Engineer: The target is ubiquitin fusion degradation protein UFD1 from Blastocystis: MQKRDSEDEYGDKIILPEMAMAYINGTTAQYPLMFRISNGSQSSYCGVKEFSAPERNCYVPRWIMAKLRISPGDYLIVENLNLRKATFVKLKFRDGTFGELSNPRAILEIKLKNFSVLSKGDSITIEHLGKEYIIDIIDTQPDDVVVIVETDVEVDIEYAEVEKISPAIQEESDVTEPSPQIARFAE

The starting design is a 91-residue minibinder: MKFPSLSSASRNLRINAYVQNADLDEEKIQEAVDMIMDYIEEKFDDLSEEELEELRDEIEEMLRNEEDVLIDPDNKFINGLFEDEEEEEEQ

Co-folded model of the target and the binder:
């Protein structure tokens, strides 16, 4: 299997052409740059990885292409905009077995570095050791769409109930952990 | 073409992202023009029907010529429409 950069496909960063950067450099852009991409009826918020795409082309992670129902050759609106940094997010794993990993919070922090923006009511997917985990974005503050790049964010994590046959194996949940989590996403 | 207030503090807005070049597709161009015009009508509230019609034609030609369509709502700037008649925005 060709080594695919999971950073690109398990994340929300697009690749734009050099002229996009040239247009942005003609302004007082606020970094890190955030974008909304749209097919006219549906949109997604994202960051940018680099400005190396062929001119008039944009590389988009496959899950975003599927979400927007777009194919190669389709036109997109790419809009640079300002979004506020997150102060708080609440995440819910649909597969509660993620919480049974040895250090799930550390794993999540690493995988979320591939994401620039979280949208309340949306879902994202991370990959760990060949397994995909779907995460629902239950709440975000201060806005419904928030930036998590270079941001200390308080993260509340909920795991869907894990059905187990043996109660003696059930591990205790730390959902009442007193200290807020400080997460740094992307450097 | 003259970039609108290239050194200004306003945001740039990029419309159009082409996924890898393909043969010209008339249906996709018309869909893109409709999409862009809907965006323009959402962001600009003072364009006349005549101005919108002219802008639609210009945007279609830009897409057929494989040109970027640039819109800056903060400076009331639409490539082509304001560029034809705008003297200077600054001063």
């Amino acid at each position: 299997m060709q080594k695919r950069d999971s950073e690109d496909e398990y994340g929300d960063k697009i690749i734009l052409p050099e002229m996009a950067m040239a247009y942005i450099n003609g302004t007082t852009a606020q970094y890190p740059l955030m974008f909304r991409i749209s097919n006219g009826s549906q949109s997604s918020y994202c960051g940018v990885k680099e400005f190396s795409a062929p001119e008039r082309n944009c590389y988009v992670p496959r899950w975003i292409m599927a979400k927007l129902r777009i194919s190669p050759g389709d036109y997109l609106i790419v809009e640079n905009l300002n979004l506020r940094k997150a102060t708080f997010v609440k995440l819910k794993f649909r597969d509660g077995t993620f919480g049974e990993l040895s250090n799930p919070r550390a794993i999540l922090e690493i995988k979320l570095k591939n994401f620039s923006v979280l949208s309340k009511g949306d879902s994202i997917t991370i990959e760990h050791l060949g397994k995909e985990y779907i995460i629902d974005i239950i709440d975000t503050q201060p806005d419904d769409v928030v930036v998590i790049v270079e941001t200390d964010v308080e993260v509340d994590i909920e795991y869907a109930e894990v059905e187990k046959i043996s109660p003696a194996i059930q591990e205790e949940s730390d959902v009442t952990e007193p200290s807020p989590q400080i997460a740094r996403f992307a450097e | 073409m003259k970039f609108p207030s290239l050194s200004s503090a306003s945001r740039n807005l990029r419309i159009n992202a082409y996924v890898q070049n393909a043969d010209l597709d008339e249906e996709k161009i018309q869909e893109a023009v409709d999409m862009i015009m809907d965006y323009i009508e959402e962001k600009f509230d003072d364009l006349s029907e005549e101005e919108l019609e002219e802008l639609r034609d210009e945007i279609e030609e830009m897409l057929r010529n494989e040109e970027d369509v640039l819109i800056d709502p903060d400076n009331k700037f639409i490539n082509g429409l304001f560029e034809d008649e705008e003297e200077e925005e600054e001063q």

How does it sit?

Analyst: Its first helix lies across target Tyr75 and Ile77, its first strand reaches target Ile77 and Arg56, and binder Arg14, Asp68 and Leu70 gather at target Tyr23. Every structure and binding effect here is computed, not measured.

Engineer: Does R14V with Y18L and Q20V hurt binding?

Analyst: No, predicted binding is essentially unchanged. The pose moves, and binder Val14 trades target Tyr23 for Ala20 and a backbone hydrogen bond with Val78. Binder Leu18 loses target Arg56, and Val20 finds no lasting partner. Gains and losses may cancel.

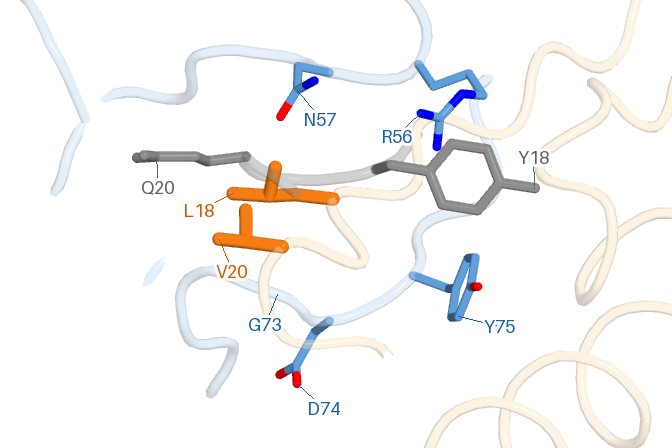
Y18L and Q20V near target Arg56, Asn57 and Gly73, with old side chains gray, new ones orange and target residues blue. In every panel, a dashed line is a polar contact in that particular model; the text goes by what most predictions agree on, which may be fewer bonds.

Engineer: Might L6I, N16Y and D68N make a weaker binder?

Analyst: Yes, weaker in the prediction. Binder Tyr16 pairs backbones with target Val78, but Asn68 lacks the aspartate's hydrogen bond to target Tyr23, and binder Lys28 leaves target Tyr75. Those losses may outweigh the pairing.

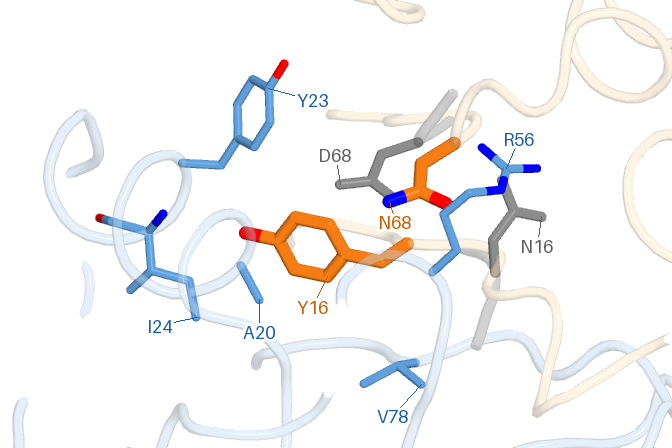
N16Y and D68N near target Tyr23, Arg56 and Val78, with the old binder overlaid on the new pose.

Engineer: Suppose someone swaps in L13A, R14A and Y18E. An upgrade?

Analyst: No, a predicted downgrade. The binder's shortened loop side chains release target Glu79 and Tyr23. Despite its complementary charge, binder Glu18 only grazes target Arg56, where the tyrosine rested.

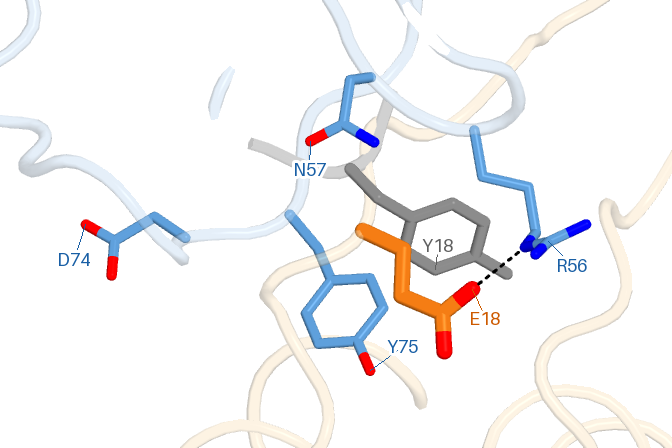
Y18E near target Arg56 and Asn57.

Engineer: Do V19A, Y39H and L70N hurt binding?

Analyst: Yes, they are predicted to. On the binder's helix, His39 keeps target Ile77 but loses the hydrogen bond to Glu79, perhaps for lack of reach. Binder Asn70 still meets target Tyr23, and position 19 stays peripheral.

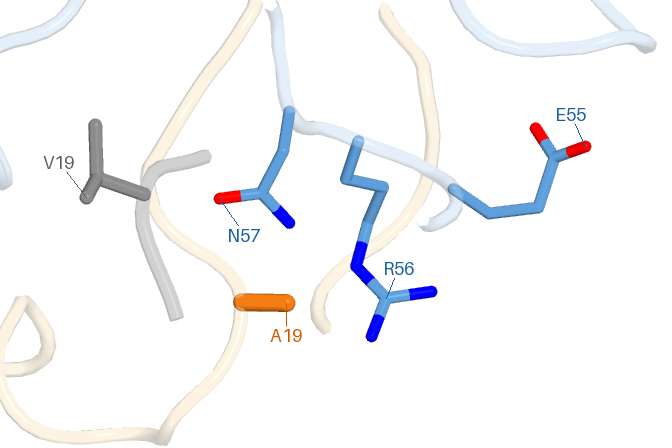
V19A near target Arg56 and Asn57, with the old binder overlaid.

Engineer: I wonder whether V19S with A32I weakens it.

Analyst: Yes, modelled binding is weaker. Binder Ile32 still rests on target Tyr75, but the binder shifts, losing contacts with target Ile77, Glu79 and Arg56. Extra bulk at position 32 may displace the helix, though this mutant doesn't isolate that.

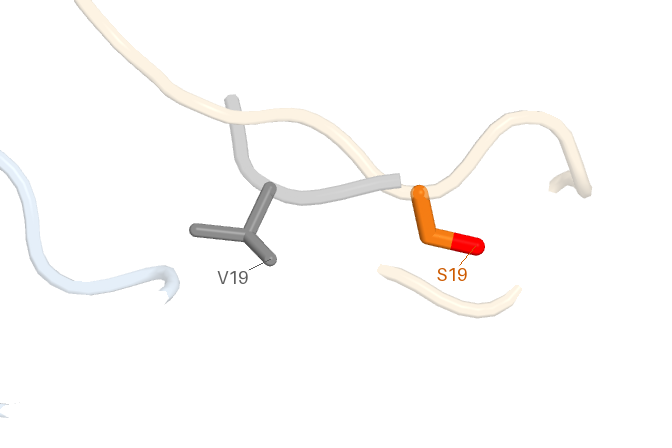
V19S with the old binder overlaid and no target residue close enough to draw.

Engineer: Would Y18T with N21R be an upgrade?

Analyst: No, a computed downgrade. Neither new residue holds the target, so the binder's ring contact with target Arg56 goes unreplaced. Binder Tyr39 also loses its hydrogen bond to target Glu79.

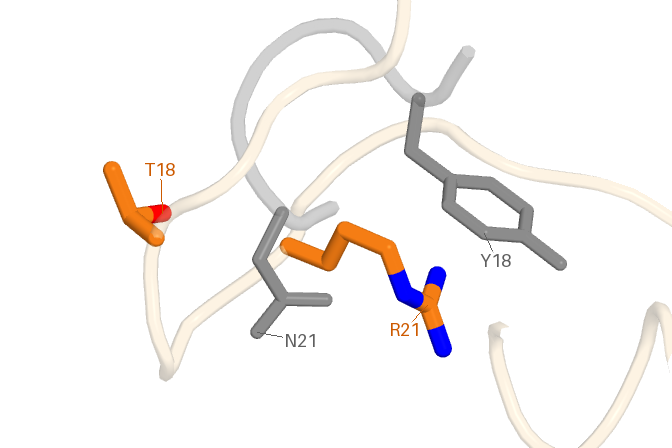
Y18T and N21R with the old binder overlaid and no target residue within drawing range.

Engineer: Do S5E, I15V and Y39T hurt?

Analyst: Yes, predicted binding falls sharply. Binder Val15 and Thr39 merely brush target Ile77, and the hydrogen bond to target Glu79 disappears. Smaller side chains probably cover this patch poorly. Binder position 5 stays unengaged.

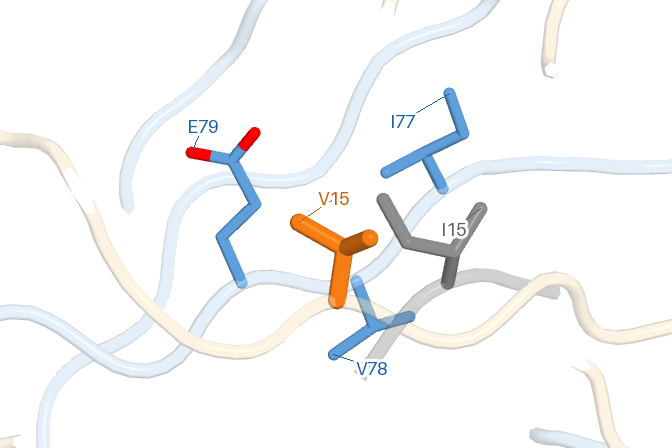
I15V near target Ile77, Val78 and Glu79.

Engineer: Can you tell me whether A32W with D68W weakens it?

Analyst: Yes, it is predicted to be far weaker. Bulky tryptophans might crowd target Tyr75 and Tyr23, which the original residues touch, but the mutant's placement is too uncertain for contacts to explain it.

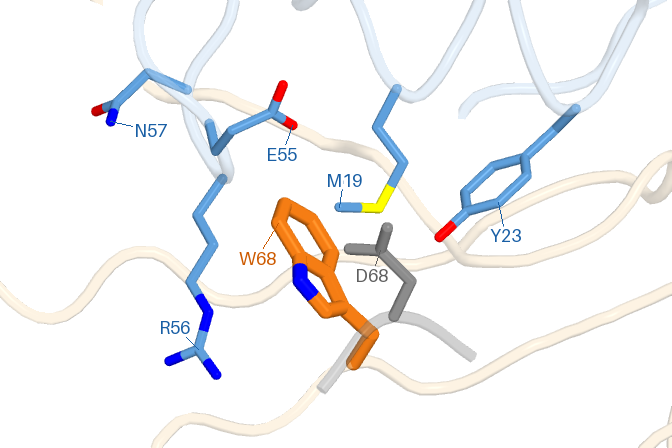
D68W with target Met19, Tyr23 and Arg56.

Engineer: Suppose R11L and E66M go in. An upgrade?

Analyst: No, more of a wash in the prediction. Binder Met66 loses the salt bridge to target Arg56 but preserves the packing and backbone hydrogen bond, suggesting the charge is dispensable. Binder Leu11 only skims the target.

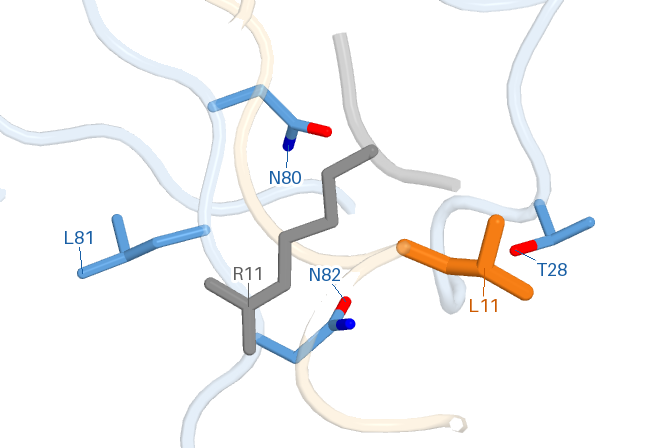
R11L near target Thr28 and Asn82.

Engineer: Do R14V, N16I and V19K hurt binding?

Analyst: No, they are predicted to help, and this mutant becomes the baseline. Binder Val14 gives up target Tyr23, while Ile16 settles against target Tyr75 and Lys19 makes only glancing contact. In the shifted pose, binder Phe3 and Leu6 reach target Tyr45 and Leu81. Added hydrophobic contact may explain the gain.

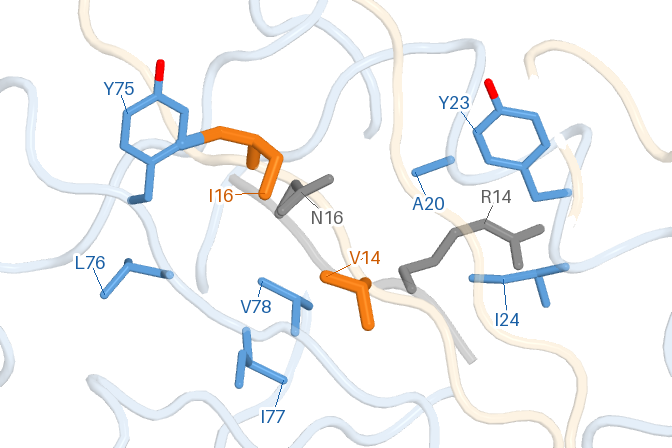
R14V and N16I near target Tyr23, Tyr75 and Ile77.

Engineer: Might N12D, N21G and L24A weaken that baseline?

Analyst: Not weaker, just equivalent, as modelled. The backbone of binder Gly21 hydrogen-bonds to target Asn57, and Ala24 meets target Tyr75, but the new contacts of binder Phe3 and Leu6 vanish. The baseline stays.

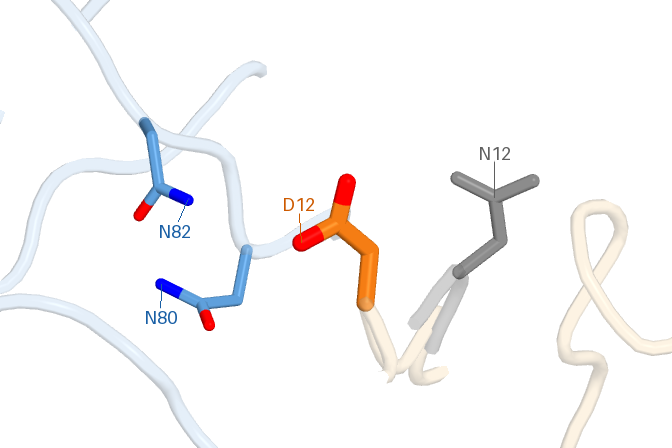
N12D near target Asn80 and Asn82, with the old binder overlaid.

Engineer: Would swapping in A17I and Q20V be an upgrade?

Analyst: Yes, a predicted upgrade, and the new baseline. Binder position 17 moves from target Cys58 to Tyr75 and Ile77. Binder Val20 nestles against target Met65, Pro72 and Leu76, pairing backbones with Gly73 and Asp74. Both new residues are hydrophobic and beta-branched, which suits a buried strand. Q20V made no such contacts earlier, so its value probably depends on its neighbors.

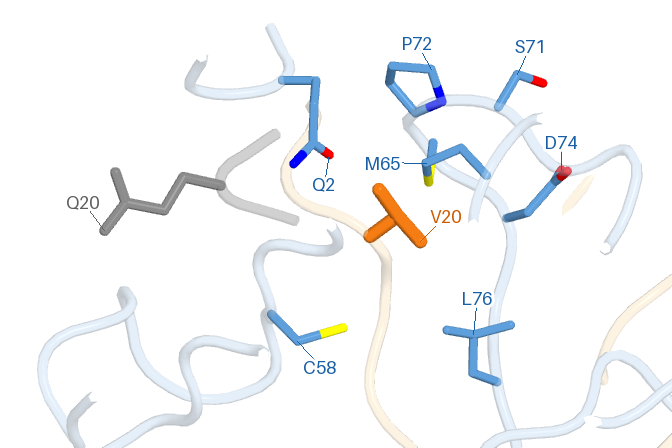
Q20V near target Met65, Pro72 and Leu76, with the old binder overlaid.

Engineer: Does Y18L with N21G hurt?

Analyst: Yes, it hurts predicted binding. In this baseline, binder Tyr18 fills a pocket including target Leu16, Pro17, Ala20 and Val78, and binder Asn21 hydrogen-bonds to target Cys58 and Tyr59. The replacements lose those contacts. Both appeared in neutral mutants earlier, when there was presumably less to lose.

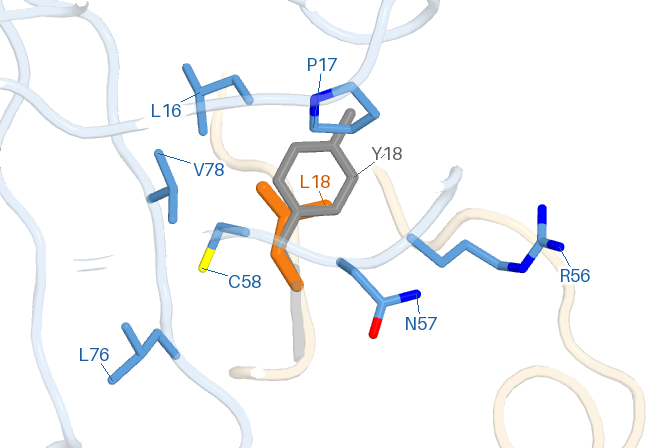
Y18L near target Leu16, Pro17 and Val78.

Engineer: I wonder if I16F with K19L makes a weaker binder.

Analyst: Yes, much weaker by prediction. Binder Phe16 touches target Ile77 instead of Ala20, Tyr23 and Val78. Binder Leu19 pairs backbones with target Asp74 instead of Arg56 and Cys58. Together they seem to unseat the strand.

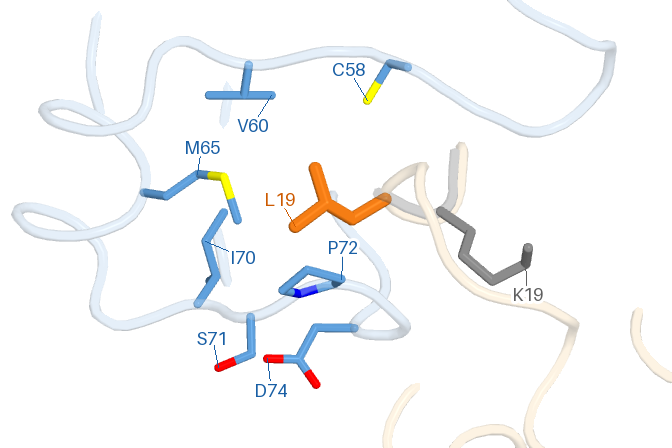
K19L near target Ile70, Pro72 and Asp74.

Engineer: Suppose someone tries F3W and N21W. An upgrade?

Analyst: No, a predicted wash, so neither is kept. Binder Trp21 loses target Tyr59 but retains the backbone bond with Cys58 and adds Met1 and Pro54. Binder Trp3 finds target Tyr23. New packing may offset the lost hydrogen bond.

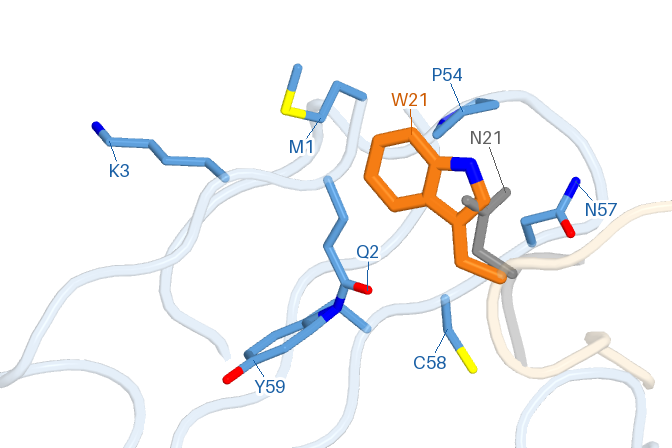
N21W near target Met1, Pro54 and Cys58.

Engineer: Do F3Y, V14F and E66L hurt binding?

Analyst: Yes, severely, in the prediction. Binder Phe14 loses valine's hold on target Tyr23 and Thr27, and neighboring binder Leu13 and Ile15 shed contacts as the pose changes. Binder Leu66 keeps target Arg56 and Tyr3 stays unengaged, so bulk at position 14 is a plausible but unisolated cause.

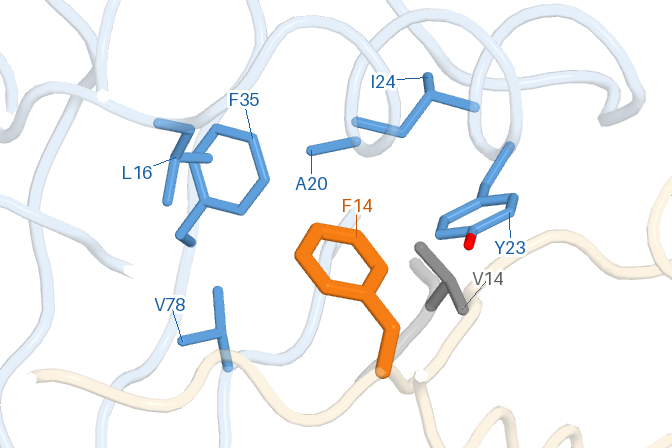
V14F near target Ala20, Tyr23 and Val78, with the old binder overlaid.

Engineer: Might L13K with Y18F weaken it?

Analyst: Not weaker, just equivalent in computed binding, and the baseline stands. Binder Phe18 fills the same pocket without the hydrogen bond to target Ala20, suggesting the ring matters more than the hydroxyl. Binder Lys13 exchanges leucine's packing for a salt bridge with target Glu79.

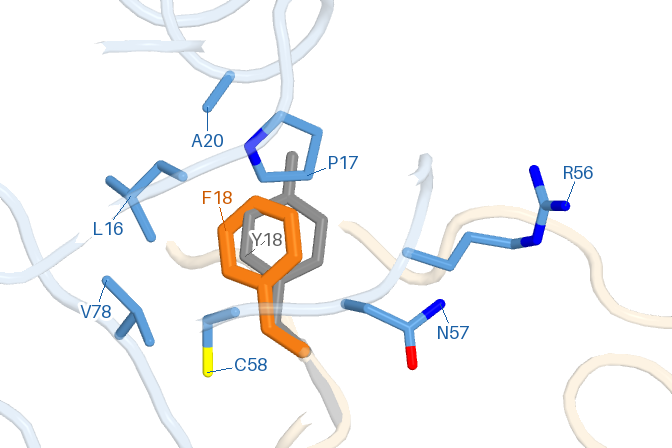
Y18F near target Leu16, Pro17 and Ala20.

Engineer: Which design comes out best?

Analyst: The one carrying R14V, N16I, A17I, V19K and Q20V, with a confidently modelled interface and far better predicted binding than the start: MKFPSLSSASRNLVIIIYKVNADLDEEKIQEAVDMIMDYIEEKFDDLSEEELEELRDEIEEMLRNEEDVLIDPDNKFINGLFEDEEEEEEQ

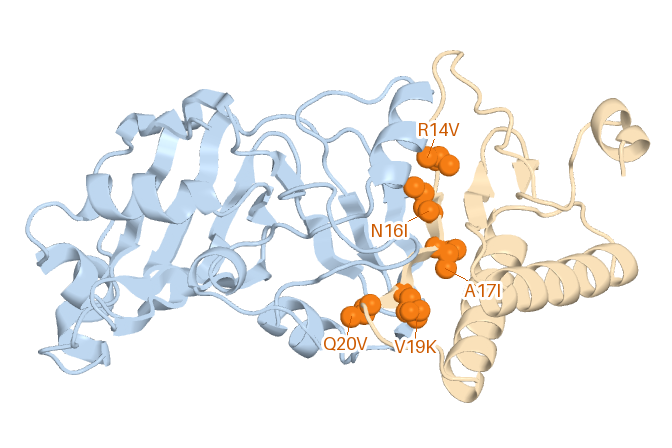
The final complex, with the target pale blue, the binder pale orange and substituted side chains as orange spheres.

Engineer: What does this target want from a binder?

Analyst: The predictions favor a binder strand that pairs backbones with target Gly73, Asp74, Leu76 and Val78 on one side and Arg56 and Cys58 on the other. They favor branched hydrophobic side chains at binder positions 14 to 17 and 20, an aromatic ring at 18, and lysine at 19, which hydrogen-bonds to target Asn57. On the binder's helix, small Ala32 and larger Met35 and Tyr39 cover target Tyr75 and Ile77, while binder Asp68 hydrogen-bonds to target Tyr23.

Binder positions 13 and 66 look more tolerant, as does 21 if its backbone bond survives. The predictions disfavor phenylalanine at 14 or 16, bulk at 32, shrinking 15 or 39, replacing Asp68, and removing the ring at 18 once the strand is seated. Because the substitutions come in groups, each preference remains an inference.